# Fitting a nanobody to a greasy patch with an acidic rim

How does a binder cover exposed hydrocarbon when carboxylates lie right beside it? Burying the first is favorable, while burying the second is costly unless polar partners replace the lost water. That was the problem posed by a carrier domain-containing protein from Chromatiales.

The target sequence, possibly one domain of that protein: MSEAADSVIFDDVRQTVISTLGLDVQSARLTADSPLLGALPELDSMGVVLLLTALEDHFDLVLSDDEIDSAWFETLGTLTLAIESRLPY

The starting nanobody: DVQLVESGGGLVQPGGSLRLSCAASGFTFSNYVMGWFRQAPGKEREFIGSIFANPSLTFYAVSEKGRFTISRDNSKNTLYLQMNSLRPEDTAVYYCAAFTRRLPGGQYQYWGQGTLVTVSS

Predicted complex (target, then binder):
């Protein structure tokens, strides 16, 4: 069972991904195990930049460029956990 | 002052390999996403690929997948493009470019002058 699906921010991260990348209704069925990088053609280098900016804005975060890692974008779950670990409380 | 200077271009036979370099100065290299582009005569500039400040995060144009490898050395402020299995249609001027989300705009902010690659027997 994925711990990311139980995260209090999971739905916020999921919605941010959908809205930022302009995904359609079927993409709204993303789960914590849904692959991102390599699976979503919308998630190219500029898509990653836009998504990071949207996540920083939504969660009031500043993400250091050198801490951002391809591992964050393997699945929606890994992205959720990466963001959650950087939240204050 | 910002400078991006490409080098390593030249004449190469079909099937050959070539490694391009882009020396960067005037900005904090490790804060920038770096990209390679090319422009063949009479064609629009074409994206080849990009690499984030963390080099584990790289992207390639679909048509270039498997032949070209982007890398960077943040300690030397240098971006690289390894090109293998070159074809005559790879003949173009190759440009490096830099982008950071810490400046306004969603576009590459700095561009090099280009280095010519000619693939011909």
């Amino acid at each position: 069972m994925s711990e990311a699906a139980d995260s209090v921010i999971f739905d916020d991260v999921r919605q941010t991904v959908i809205s930022t990348l302009g995904l359609d209704v079927q993409s709204a069925r993303l789960t914590a195990d849904s692959p991102l990088l390599g699976a979503l053609p919308e998630l190219d280098s500029m898509g990653v930049v836009l998504l990071l900016t949207a996540l920083e804005d939504h969660f009031d975060l500043v993400l250091s460029d050198d801490e951002i890692d391809s591992a964050w974008f393997e699945t929606l779950g890994t992205l959720t956990l990466a963001i959650e670990s950087r939240l204050p409380y | 002052d910002v400078q991006l200077v490409e080098s390593g271009g030249g004449l190469v036979q079909p099937g050959g390999s070539l490694r391009l370099s882009c020396a960067a100065s005037g900005f904090t290299f490790s804060n920038y996403v770096m990209g390679w582009f090319r422009q063949a005569p009479g064609k629009e500039r074409e994206f080849i690929g990009s690499i984030f400040a963390n080099p584990s995060l790289t992207f390639y144009a679909v048509s270039e997948k498997g032949r070209f490898t982007i890398s960077r050395d943040n300690s030397k402020n240098t971006l690289y493009l390894q090109m293998n299995s070159l074809r005559p249609e790879d003949t173009a001027v190759y440009y490096c470019a830099a982008f950071t989300r810490r400046l306004p705009g969603g576009q590459y902010q700095y561009w090099g002058q280009g280095t010519l690659v000619t693939v011909s027997s």

All the structures and outcomes we will consider came from computational prediction and scoring of the interface, not from measurement. Each trial altered the best design so far, which I will call the parent. Numbering is sequential along each chain, without an antibody scheme, and residues are the binder's unless I assign them to the target.

## Trial 1: F52Y, F59W and G106E

Let's begin with three changes at once. In CDR2, F52 lay against target S45, V48 and V49, and F59 against target L37, D44, S45 and V48. In CDR3, G106 grazed target M46.

The variant came out far behind in the prediction, with no reliable binding geometry. Larger rings may have crowded the patch, but no single change could be blamed.

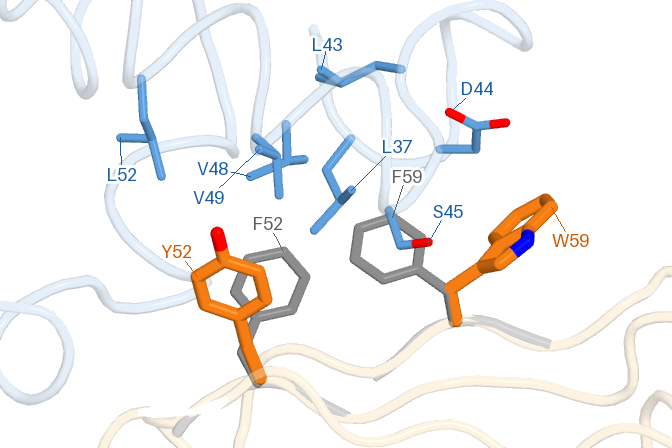
F59W and F52Y are laid onto the parent's pose near target L37, S45, V48 and V49, with old side chains gray, new ones orange and target residues blue. In every panel, a dashed line is a polar contact in that particular model; the text counts only contacts that most of the models share.

## Trial 2: R102D

R102, in CDR3, formed a salt bridge with target D65 and a hydrogen bond to the backbone of target L63. Aspartate here was expected to hurt greatly. The complex could not be modelled with confidence, plausibly because one carboxylate would now face another.

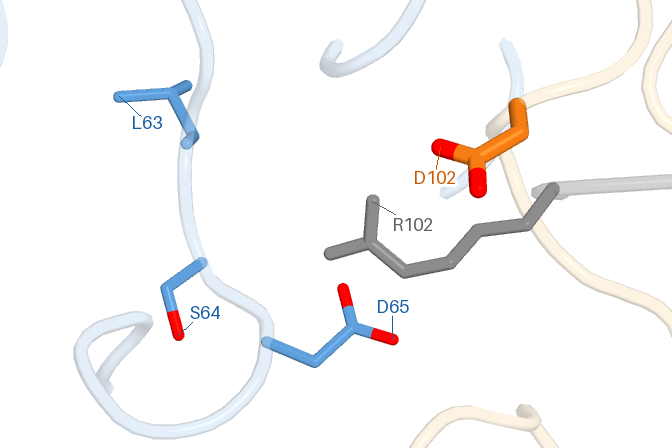
R102D is shown with target L63, S64 and D65.

## Trial 3: R102N

What about neutral asparagine in place of the same arginine, the partner of target L63 and D65? It was far inferior by the score, and its placement was uncertain. Repulsion could therefore not be the whole story. Perhaps both replacements were too short to reach the rim.

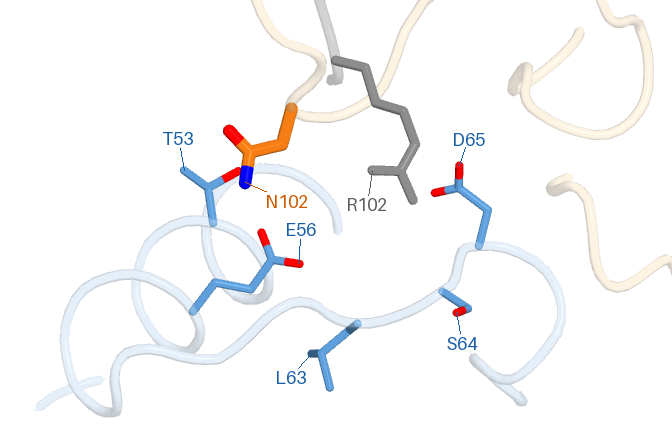
R102N is overlaid on the parent's pose near target E56, L63 and D65.

## Trial 4: A53P, N54S and R102D

Here R102D came with two CDR2 changes. A53 had rested against target D65, and N54 had hydrogen-bonded to the backbone of target I68.

The combination came out behind in the prediction. It gave no dependable structure, although trial 2 made the aspartate a likely contributor.

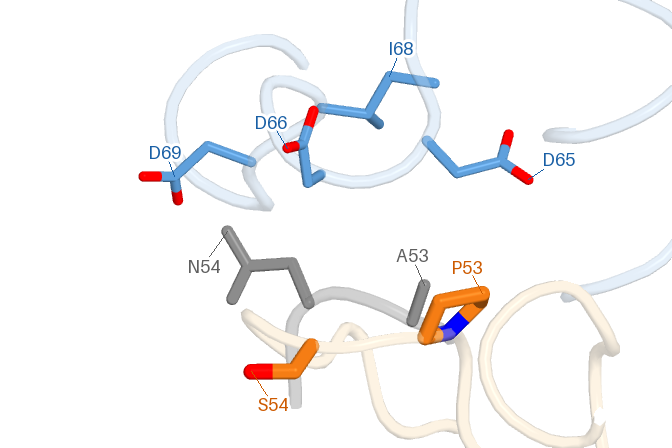
N54S and A53P appear beside target D65, D66, I68 and D69.

## Trial 5: N31I, N54S and R102D

Next, N54S and R102D were joined by a change in CDR1, where N31 brushed target D65. By the score, this variant was far inferior. No convincing arrangement emerged, and the presence of R102D obscured whatever the other changes did.

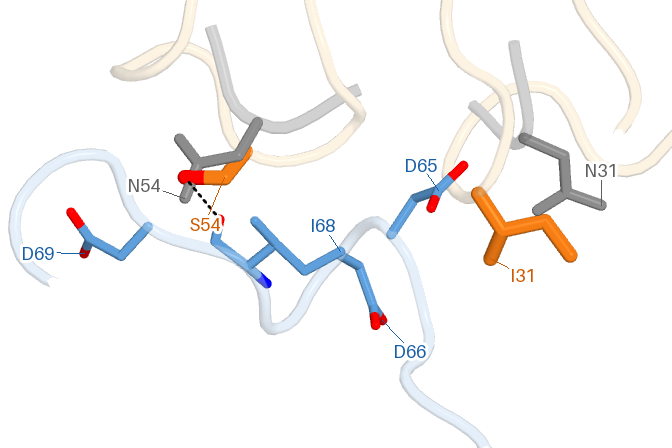
N54S and N31I are drawn with target D65, D66, I68 and D69.

## Trial 6: G106L

Now return to G106, which had no side chain and only skimmed target M46. Leucine was expected to help, and G106L was carried forward. The new side chain settled against target L50, probably burying hydrophobic surface that glycine had left open.

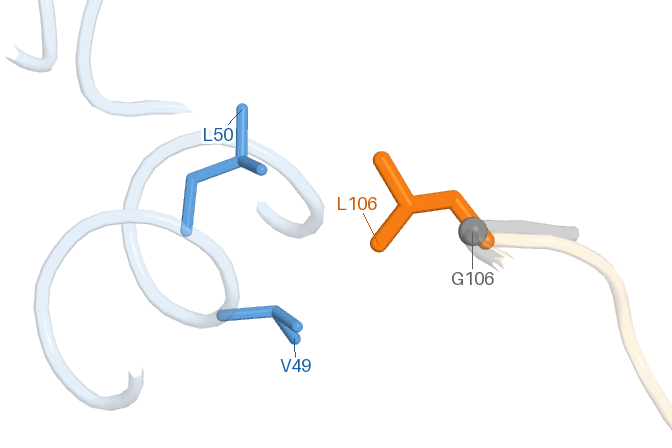
G106L is shown near target V49 and L50.

## Trial 7: F52L

Leucine also went in at 52, whose ring covered target S45, V48 and V49. The prediction put this variant far behind its parent.

L52 still touched target S45 and V48 but lost V49. Nearby, N54 and S56 lost hydrogen bonds to target D69, and S56 also let go of the target S70 backbone. The ring may thus have both covered the helix and positioned CDR2.

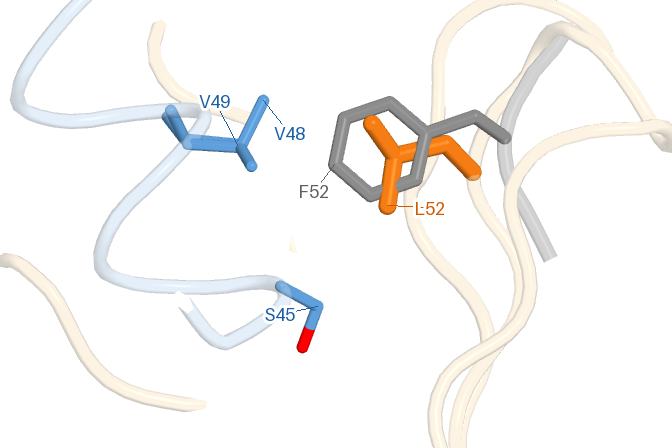
F52L appears with target S45, V48 and V49.

## Trial 8: S50F

S50, in CDR2, hydrogen-bonded to target S45. Phenylalanine in its place was expected to hurt badly, and no trustworthy pose resulted. A likely reading is that the change removed a polar partner and forced a ring into a small space.

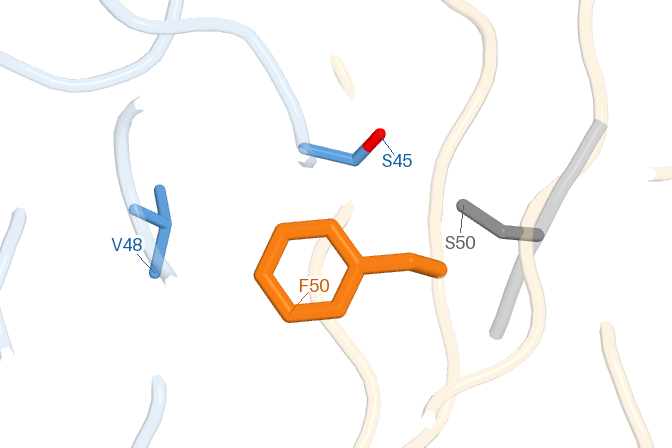
S50F is drawn beside target S45 and V48.

## Trial 9: V33I

V33, in CDR1, had no consistent contact with the target. Isoleucine, one carbon larger, was superior by the score, and this variant became the parent.

I33 only grazed target V49, but L106 gained contact with target M46. The benefit may have been partly indirect, through the seating of neighboring loops.

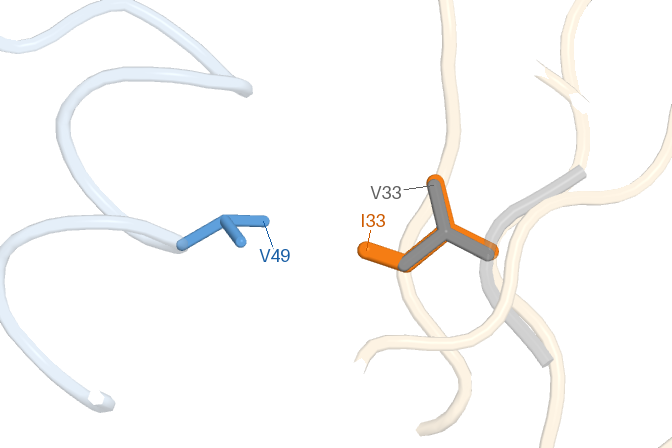
V33I is shown with target V49.

## Trial 10: N54S

N54, bonded to the backbone of target I68, was now changed by itself. The prediction came out about level, and the parent was kept. Serine made the same hydrogen bond, which suggested that either small polar residue could serve and that N54S was not the main trouble in trials 4 and 5.

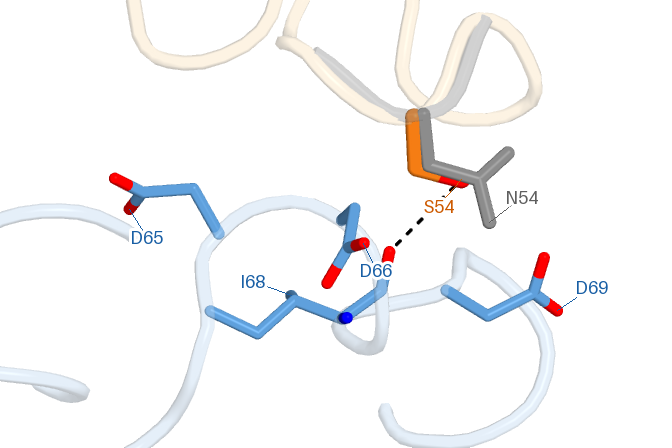
N54S appears among target D65, D66, I68 and D69.

## Trial 11: S50H, A53R and F59N

These changes all fell in CDR2. In the parent, S50 lightly touched target S45, A53 met target D65, and F59 leaned on target L37, D44 and S45.

The variant was far inferior by the score and could not be placed reliably. Crowding at 50 or 53 and loss of the ring at 59 were all possible causes.

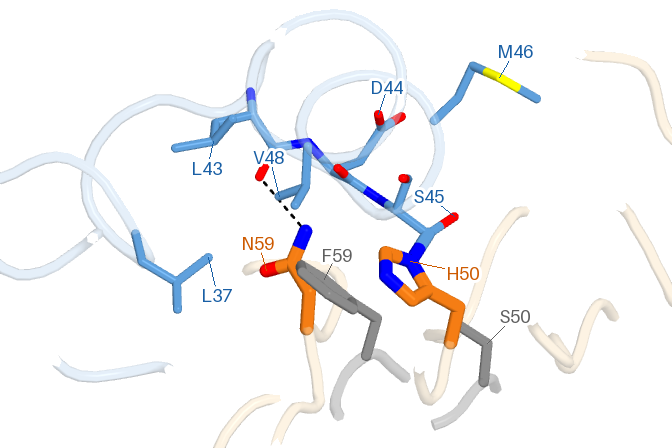
F59N and S50H are shown near target L37, D44, S45 and V48.

## Trial 12: S56T, T100N and R102H

S56, in CDR2, hydrogen-bonded to target D69 and the target S70 backbone. In CDR3, T100 had no lasting target contact, while R102 paired with target D65. Changing all three put the design ahead in the prediction, and all were carried forward.

T56 made backbone-mediated hydrogen bonds with target S70, H102 hydrogen-bonded to target D65, and N100 still had no steady partner. N54 also gained a bond to the backbone of target D66. The fit along the rim may have improved, but no one change could take the credit.

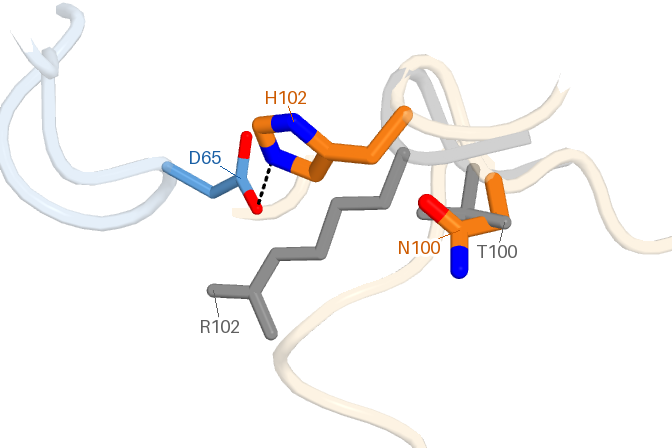
R102H and T100N are drawn with target D65.

## Trial 13: R101N

R101, in CDR3, lay against target V49 and L52, formed salt bridges with target E56 and D65, and hydrogen-bonded to the target L63 backbone. Asparagine was expected to hurt severely, and the binding geometry became uncertain.

Recall our opening problem. Arginine apparently answered both halves, with a hydrocarbon stem for the patch and a charged tip for the rim.

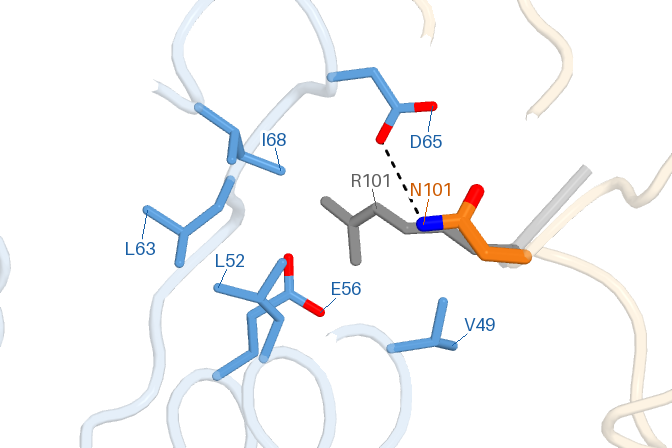
R101N appears with target V49, L52, E56, L63 and D65.

## Trial 14: T56S

This trial restored serine at 56, where threonine bonded to target S70. The two designs were about equal by the score, so threonine stayed. S56 held the target S70 backbone and regained target D69, while N54 lost its bond to target D66, a trade that may have balanced out.

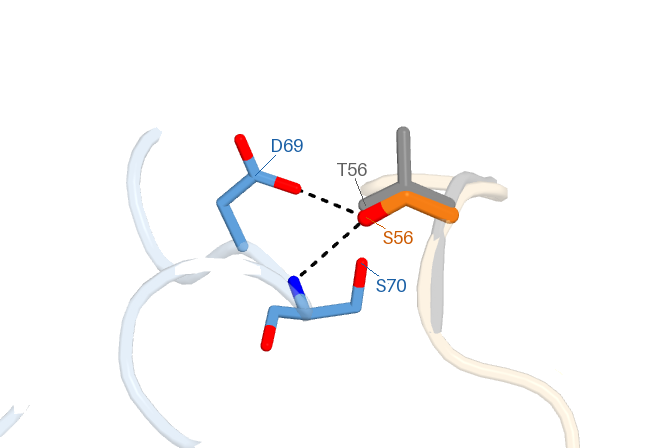
T56S is shown beside target D69 and S70.

## Trial 15: H102R

H102, hydrogen-bonded to target D65, was likewise returned to arginine. This was expected to make little difference, and the parent stood.

Arginine now paired with target E56 and bonded to the target L63 backbone, so either residue seemed able to engage the rim. Neither single reversal erased the gain of trial 12. T100N may have contributed, but it was never tried alone, and its contacts offered no explanation.

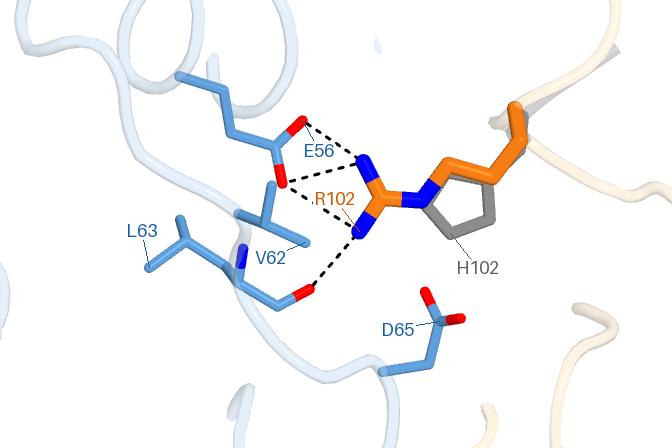
H102R is drawn near target E56, L63 and D65.

## Trial 16: F59Y

This change added a hydroxyl to the ring that sat against target L37, D44, S45 and V48. It came out far behind in the prediction.

Y59 kept target D44 and S45 but lost the hydrophobic pair, L37 and V48. A new hydrogen bond from T56 to target D69 did not compensate. The hydroxyl probably fitted poorly in that nonpolar corner.

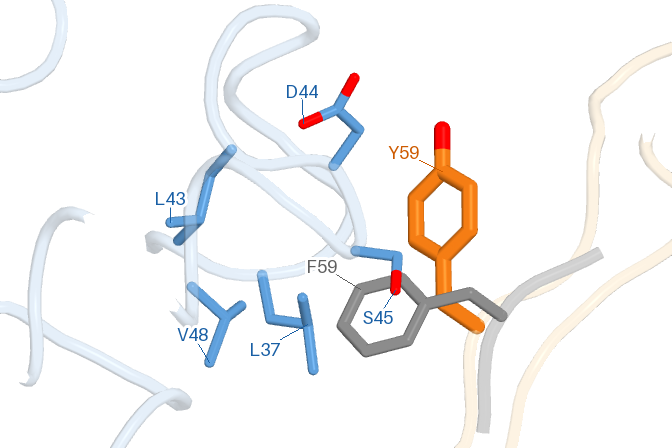
F59Y appears with target L37, D44, S45 and V48.

## What this target wanted from a binder

The best design came from trial 12 and carried V33I, S56T, T100N, R102H and G106L. It was far superior to the start by the score, with a confidently predicted interface.

Its sequence: DVQLVESGGGLVQPGGSLRLSCAASGFTFSNYIMGWFRQAPGKEREFIGSIFANPTLTFYAVSEKGRFTISRDNSKNTLYLQMNSLRPEDTAVYYCAAFNRHLPGLQYQYWGQGTLVTVSS

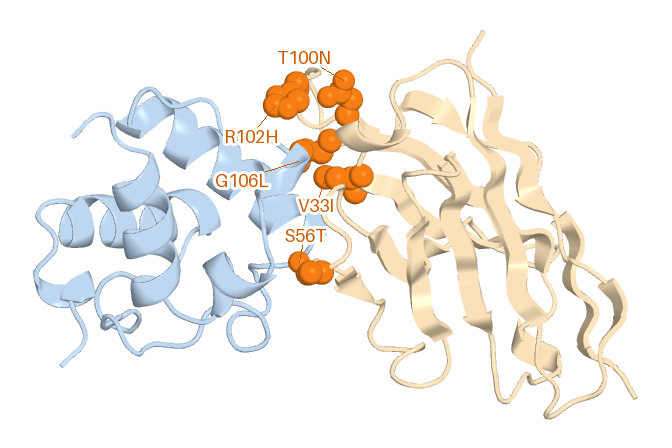
The final complex is shown with the target pale blue, the binder pale orange and side chains that differ from the start as orange spheres.

So what should you take away? Over the hydrophobic patch, the predictions favored phenylalanine at 52 and 59, leucine at 106 against target M46 and L50, and isoleucine at 33. L57, F99 and Y108 also made packing contacts but were never varied.

At the acidic rim, they favored arginine at 101 and either histidine or arginine at 102. Small polar residues suited CDR2, with serine at 50, asparagine or serine at 54, and serine or threonine at 56.

They argued against a bulky ring at 50, asparagine at 101, and aspartate or asparagine at 102. They also warned against trusting a change because it looks conservative, since leucine at 52 and tyrosine at 59 each gave up hydrophobic contact at a large predicted cost.